Side-chain changes in a minibinder for diadenosine tetraphosphate hydrolase

The starting design is a 67-residue minibinder that sits against diadenosine tetraphosphate hydrolase from Actinomycetes, pairing one of its strands with a target strand. All complexes described here are models, and every outcome is a prediction drawn from them rather than a measurement.

The target sequence is MCQLEEVDDEATVFRDDLWSCELPTGYEVPGWFFLRARRHALGWQELSQGELDSLGQHLKDLTGAVAEATGALAIYSMNFGESYAHFHVLVAARGADVPADRRGGNIVNLRGERLDRAEALKLVPQVRSAYRRALEGR

The starting binder sequence is LSEEERQFRASYRAFASAFGERAAARFASAIRGSEDGEFYFYFFFKNLKKKKGNKYYYFFMFYYRPR

A model of the two together, with the target as the first chain:
Amino acid sequence: MCQLEEVDDEATVFRDDLWSCELPTGYEVPGWFFLRARRHALGWQELSQGELDSLGQHLKDLTGAVAEATGALAIYSMNFGESYAHFHVLVAARGADVPADRRGGNIVNLRGERLDRAEALKLVPQVRSAYRRALEGR
Amino acid sequence: LSEEERQFRASYRAFASAFGERAAARFASAIRGSEDGEFYFYFFFKNLKKKKGNKYYYFFMFYYRPR
Repeated sequence: MCQLEEVDDEATVFRDDLWSCELPTGYEVPGWFFLRARRHALGWQELSQGELDSLGQHLKDLTGAVAEATGALAIYSMNFGESYAHFHVLVAARGADVPADRRGGNIVNLRGERLDRAEALKLVPQVRSAYRRALEGR
Repeated sequence: LSEEERQFRASYRAFASAFGERAAARFASAIRGSEDGEFYFYFFFKNLKKKKGNKYYYFFMFYYRPR
């Protein structure tokens, strides 16, 4: 049984048959989300055709929802091939307060400096609402 | 071709080589043509060199700038 299926409903943006989007328990930075395969896939080469066929649309819709909810200047979606529990993509809002040397892939180095579950949770309803609208417009 | 377009095409080819043309086309179709901002797509093999061997990872970064 995977621990990720026990993420609180308040920390979950959406869940369908193939994908879940949620805050990472214990490491919640405001504006960061995981888009996670629900099936136990360890990396890109284990994704099913259904997962591969739907990943891009989920990333587009989630990116738009996070941008709307946060007003960020950029949204990064990242997977560098070192996830070993479940395949996931980190989706991270980048505001103006992120120093130049912490942008792009380096943004992950801010994890320990910017944990704030209360502020991260405040964004979930807004992202959920924006994402639901994107889904309804498909 | 712009640098962004060259990078997109290289990423598309790498994705298609790894997962097939259908998956690549569906991914590209989902993220291209946004009127709300610009998408940048980076997908390629990354060779992580170590003294004891090479490992290959897919490098994926998807970057969106709202207008």

In the binder's second strand, Phe60, Phe62 and Tyr64 form backbone hydrogen bonds with target Asn79, Ser77 and Ile75, respectively. Binder Phe15, Phe19, Phe43, Tyr58 and Phe60 gather around target Trp44, while the binder's second helix lies along the target helix carrying Leu52 through Leu59. Each variant is compared with the parent sequence, the best design up to that point.

The first variant combines F19M and Y63R. Binder Phe19, in a loop, touches target Trp44 and Leu52, and Tyr63, in the second strand, touches target Ala74 and Tyr76. The variant ranks far lower and has no reliable modeled position on the target. Losing a rigid ring at 19 or adding a positive charge at 63 could be responsible.

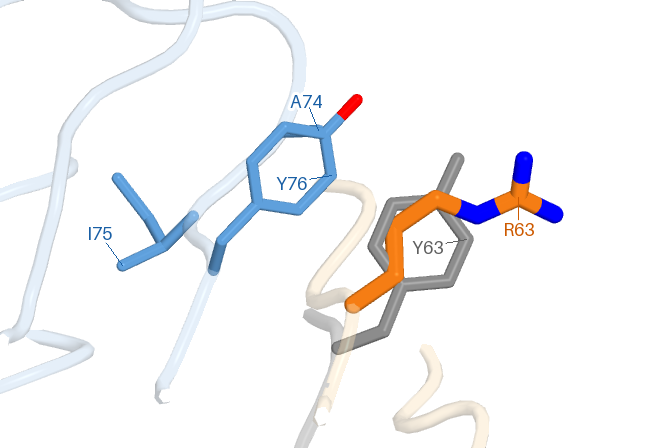
Y63R near target Ala74, Ile75 and Tyr76, with the old side chain gray, the new one orange and target residues blue. Dashes in these pictures mark polar contacts in a single prediction; the text goes by what most predictions agree on, which may be fewer bonds.

F27R replaces a ring in the binder's second helix that rests against target Leu55, Gly56 and Leu59. Predicted affinity is much lower, and the binder cannot be placed with confidence. These nonpolar neighbors offer arginine no compensating charge, so burying it here is probably costly.

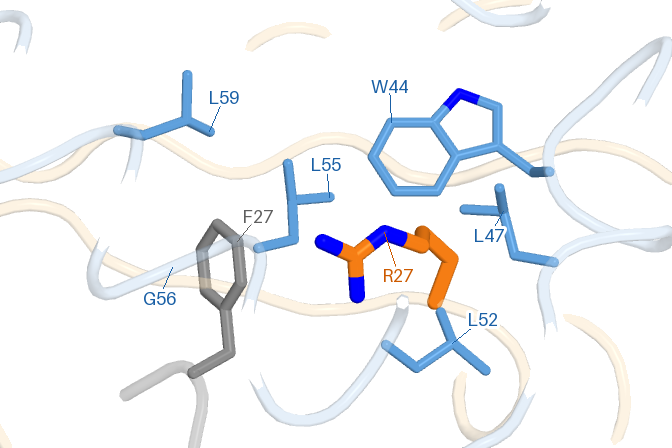
F27R, overlaid on the parent's pose, among target Trp44, Leu52, Leu55, Gly56 and Leu59.

F43W and Y58L change both binder strands. Phe43 contacts target Trp44, and Tyr58 contacts target Trp44 and Gln45. The pair is predicted to be very harmful, leaving the docking uncertain. Enlarging one ring and removing another may spoil the fit around the target's tryptophan.

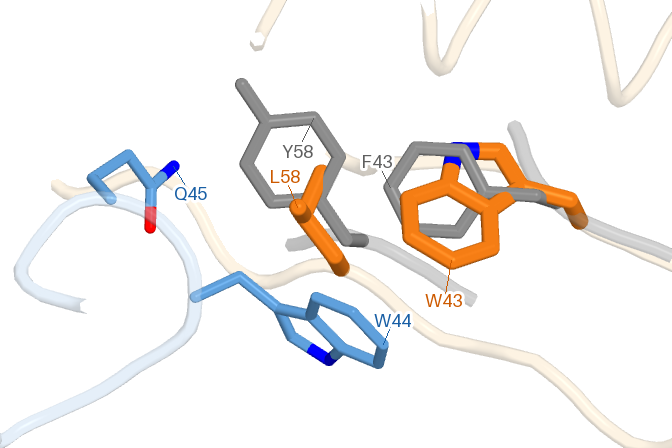
Y58L and F43W beside target Trp44 and Gln45.

The next variant carries I31D and P66T. Binder Ile31, in the second helix, has no consistent target contact, and Pro66, in the second strand, only grazes target Ala67, Ala72, Leu73 and Ala74. The variant ranks far lower, with no dependable complex. Such sparse contacts do not explain the loss, although either change might disturb the binder's own fold.

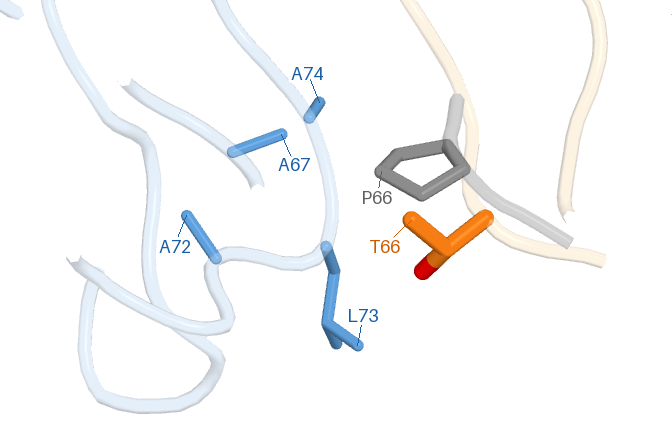
P66T near target Ala67, Ala72, Leu73 and Ala74.

F15I and F19L replace two binder rings with aliphatic side chains. Phe15, in the first helix, touches target Trp44, and Phe19 touches target Trp44 and Leu52. Together the changes are expected to reduce affinity sharply, and the model settles on no clear arrangement. Both replacements are hydrophobic, suggesting that size or a flat face matters at one or both positions.

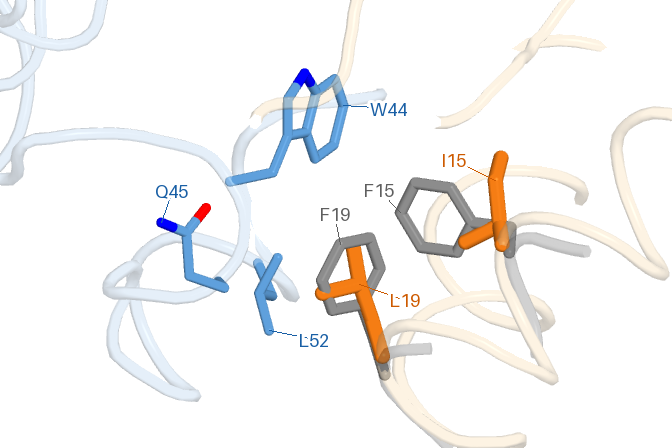
F19L and F15I around target Trp44, Gln45 and Leu52.

R26Q is paired with F60E. Binder Arg26, in the second helix, meets target Asp53, while Phe60 lies among target Trp44, Leu59, Ser77, Met78, Asn79 and Val89. This variant ranks lower and lacks a trustworthy binding geometry. It removes a positive charge beside an acid and puts a carboxylate in a largely nonpolar pocket, either of which could be unfavorable.

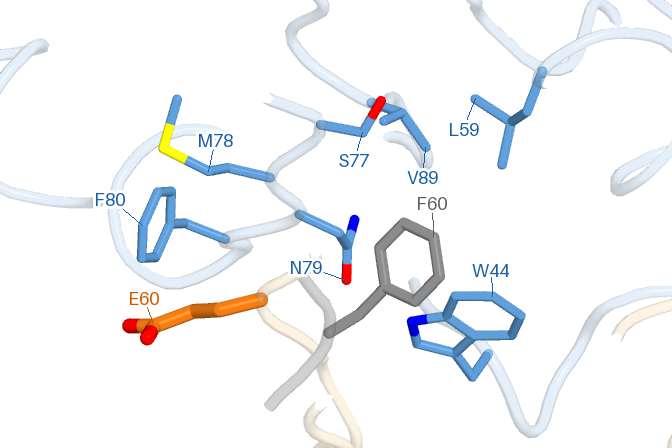
F60E among target Trp44, Leu59, Ser77, Met78, Asn79 and Val89.

F43W on its own enlarges the ring in the binder's first strand that touches target Trp44. Predicted affinity falls steeply, and the binder's placement is again uncertain. Tryptophan may be too bulky for this space. This change alone could account for the result of its pairing with Y58L, so the effect of Y58L remains unknown.

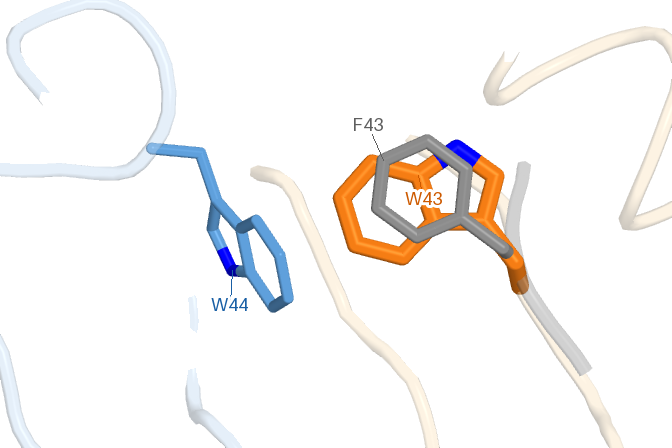
F43W next to target Trp44.

F19Q and L48Y alter two binder loop residues. Phe19 covers target Trp44 and Leu52, whereas Leu48 just brushes target Glu82. The combination is predicted to be strongly harmful and gives no convincing complex. A polar amide would cover the tryptophan and leucine poorly, though the new tyrosine may also contribute.

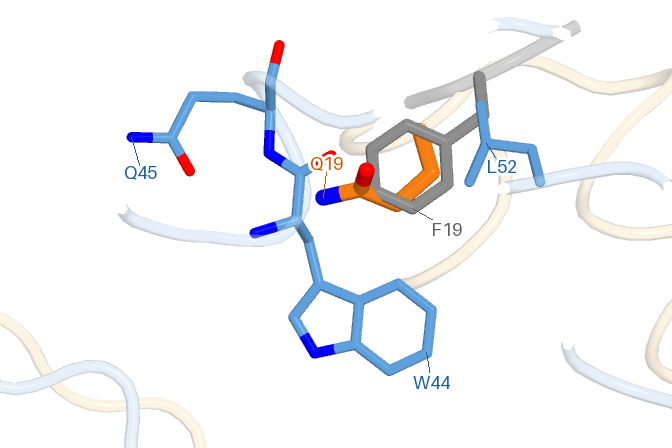
F19Q near target Trp44, Gln45 and Leu52.

F19L now appears with F39I. Binder Phe19 touches target Trp44 and Leu52, and Phe39, in the first strand, touches target Thr63. The variant ranks far lower, without a well-defined pose. Every variant so far that replaces Phe19 has lost heavily, which points toward that ring, but each also carries a second change.

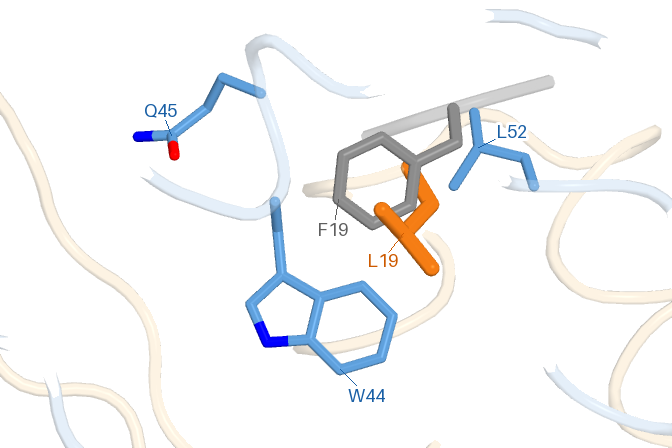
F19L beside target Trp44, Gln45 and Leu52.

F39L and Y63E remove an aromatic residue from each binder strand. Phe39 contacts target Thr63, and Tyr63 contacts target Ala74 and Tyr76. Predicted affinity is much higher, and this variant becomes the parent sequence. Leu39 makes no lasting target contact, and Glu63 keeps only target Tyr76. In this model binder Phe62 also loses target Leu59, and binder Tyr64 loses target Ala67 and Ile75 as packing partners. Lost contacts do not explain a gain. Smaller side chains may let the binder seat more easily, or the acid may suit its surroundings, but neither change can be credited alone.

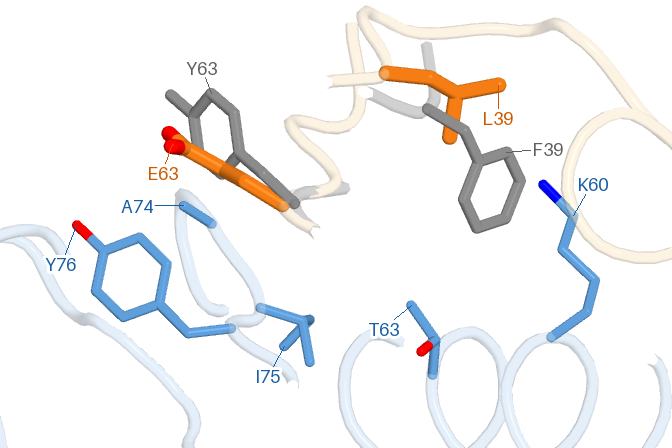
Y63E and F39L with target Lys60, Thr63, Ala74, Ile75 and Tyr76.

R65Y changes a residue in the binder's second strand that makes only glancing contact with target Leu73 and Ala74. It is predicted to be helpful and joins the parent sequence. Tyr65 lies against target Ala74, and elsewhere binder Tyr56 reaches target Gln45. The ring probably covers the small nonpolar alanine better than a flexible, charged arginine does, and tyrosine is well suited to strands.

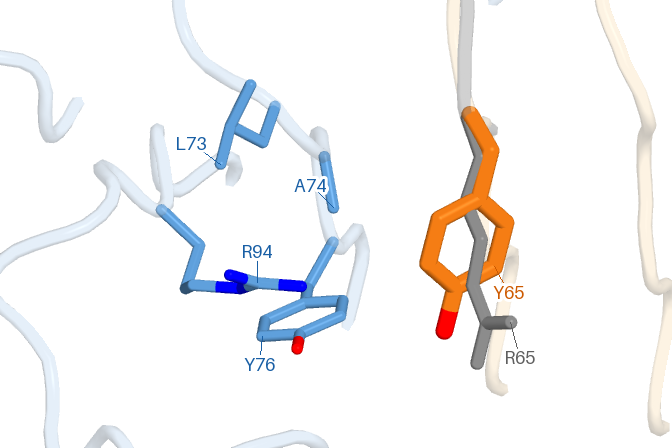
R65Y near target Leu73, Ala74, Tyr76 and Arg94.

F19G is combined with R26L. In the parent sequence, Phe19 touches target Trp44 and Leu52, and Arg26 forms a salt bridge with target Asp53. Predicted affinity is far lower, and no credible docking emerges. Glycine has no side chain to bury and leucine cannot pair with an acid, so both changes may contribute.

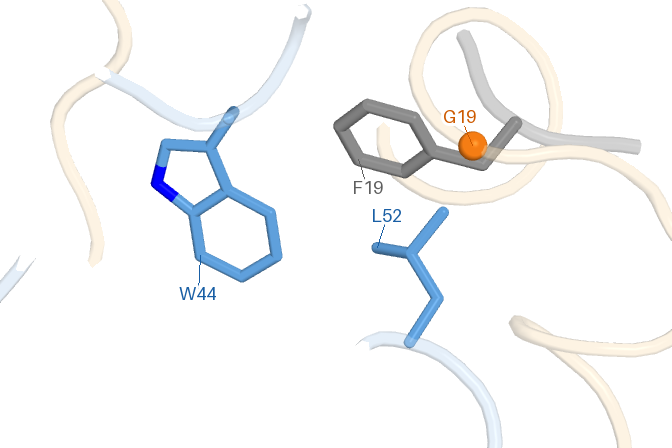
F19G beside target Trp44 and Leu52.

A23Q and F27V both lie in the binder's second helix. Ala23 now lightly touches target Gln49 and Asp53, while Phe27 covers target Leu55, Gly56 and Leu59. The variant ranks far lower, and its position on the target is unresolved. Valine is probably too short to fill the space beside the glycine, and glutamine may crowd the meeting of the two helices.

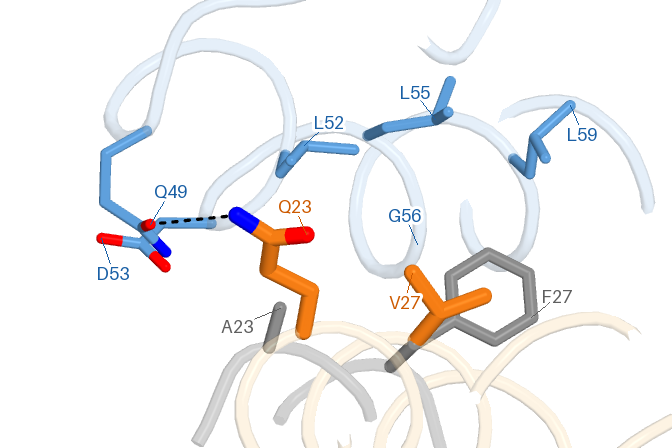
F27V and A23Q along target Gln49, Leu52, Asp53, Leu55, Gly56 and Leu59.

M61E replaces a methionine in the binder's second strand that nestles against target Tyr76, Met78, Gly104 and Gly105. The change is expected to reduce affinity. Glu61 loses target Tyr76 and only skims target Ser77, Met78, Phe80 and the two glycines. Methionine's flexible, nonpolar chain probably fits this surface better than a carboxylate, which favors water.

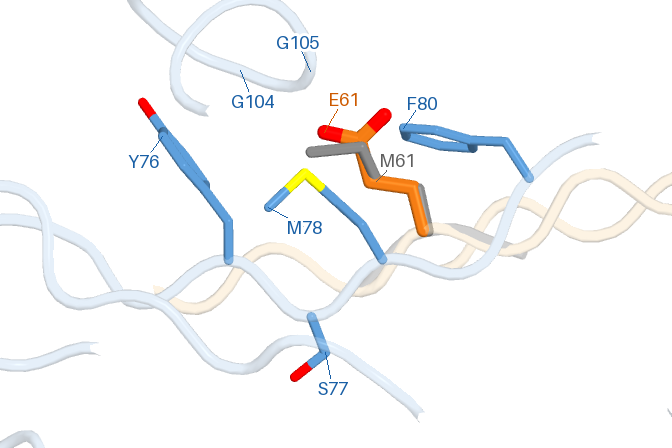
M61E among target Tyr76, Met78, Phe80, Gly104 and Gly105.

E63D shortens the binder's acidic side chain against target Tyr76 by one methylene group. The variant ranks lower. Asp63 still touches that tyrosine, so the contacts give no clear reason. Negative charge alone is evidently not enough, and glutamate's longer reach or greater tolerance of strand geometry may matter.

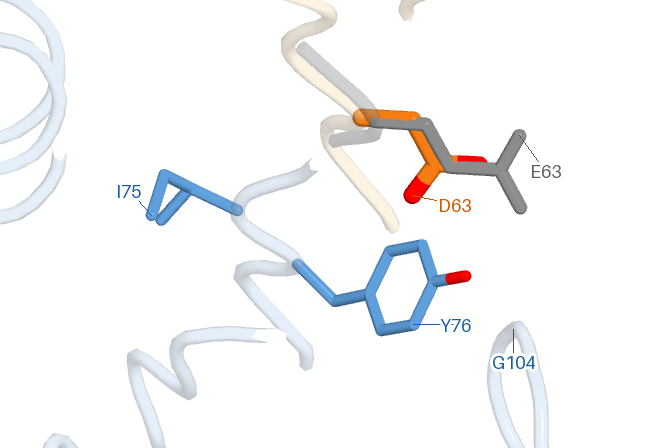
E63D near target Ile75, Tyr76 and Gly104.

A23D puts an acid in the binder's second helix, where alanine grazes target Gln49 and Asp53. It is predicted to be very harmful. Asp23 presses against target Leu52, binder Phe19 gains target Gln45, binder Tyr56 gains target Ser83, and binder Tyr58 trades target Gln45 for Asn79. The added contacts probably cannot repay the cost of placing a carboxylate against a leucine and near the target's own Asp53.

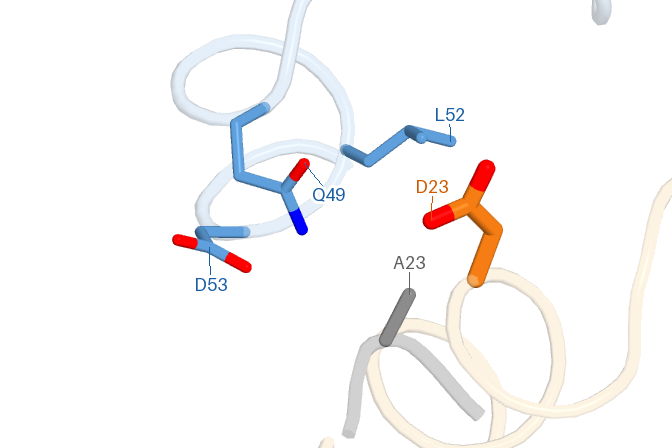
A23D beside target Gln49, Leu52 and Asp53.

F59Y and F62L both change the binder's pairing strand. Phe59 touches target Phe80. Phe62 is hydrogen bonded through its backbone to target Ser77 and, in the current parent's model, lies against both that serine and target Leu59. Predicted affinity is higher, and both changes enter the parent sequence. Tyr59 and Leu62 keep the same partners and the backbone bond persists, while binder Tyr56 loses target Gln45. The contacts leave the gain unexplained, although leucine might fit more comfortably or the added hydroxyl might favor an exposed position.

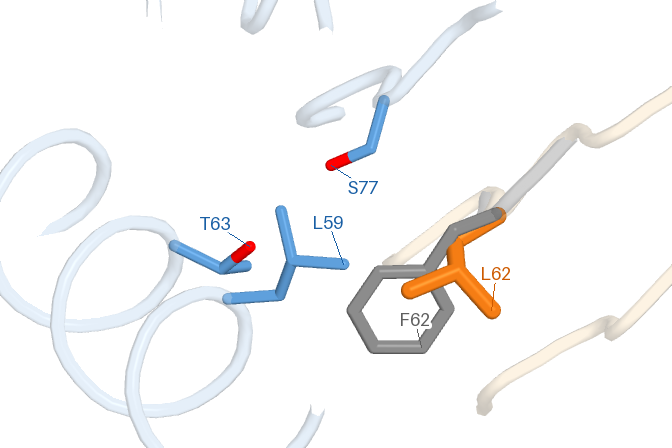
F62L with target Leu59, Thr63 and Ser77.

The best design overall carries F39L, F59Y, F62L, Y63E and R65Y. It ranks far higher than the starting design, and its interface is modeled with confidence.

Its sequence is LSEEERQFRASYRAFASAFGERAAARFASAIRGSEDGELYFYFFFKNLKKKKGNKYYYYFMLEYYPR

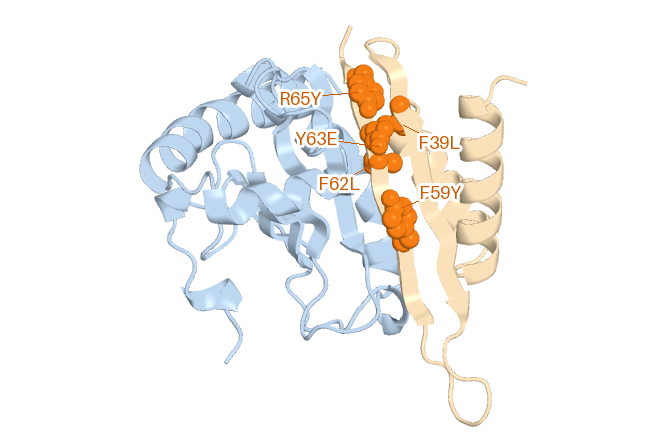
The final complex, with the target pale blue, the binder pale orange and the side chains that differ from the start as orange spheres.

The predictions favor a binder that pairs with the target strand through backbone hydrogen bonds from positions 58, 60, 62 and 64 to target Gly81, Asn79, Ser77 and Ile75. Along this binder strand they favor Phe60 in the nonpolar pocket, methionine over glutamate at 61, glutamate over aspartate at 63, and tyrosine at 65 against target Ala74. Tyr59 with Leu62, and Leu39 with Glu63, are supported as pairs.

Target Trp44 appears best served by a cluster of binder rings at 15, 19, 43, 58 and 60, although only position 43, where phenylalanine outranks tryptophan, is changed in isolation. Against the target helix, the models favor a large nonpolar Phe27 and a small, uncharged Ala23. In the best design, binder Arg22 forms a salt bridge with target Asp53, and binder Arg26 touches the same acid. The predictions argue against charges on the nonpolar patches, an acid near target Asp53, and shrinking or enlarging the rings around target Trp44, and they give no reason to prefer a design merely because it makes more contacts.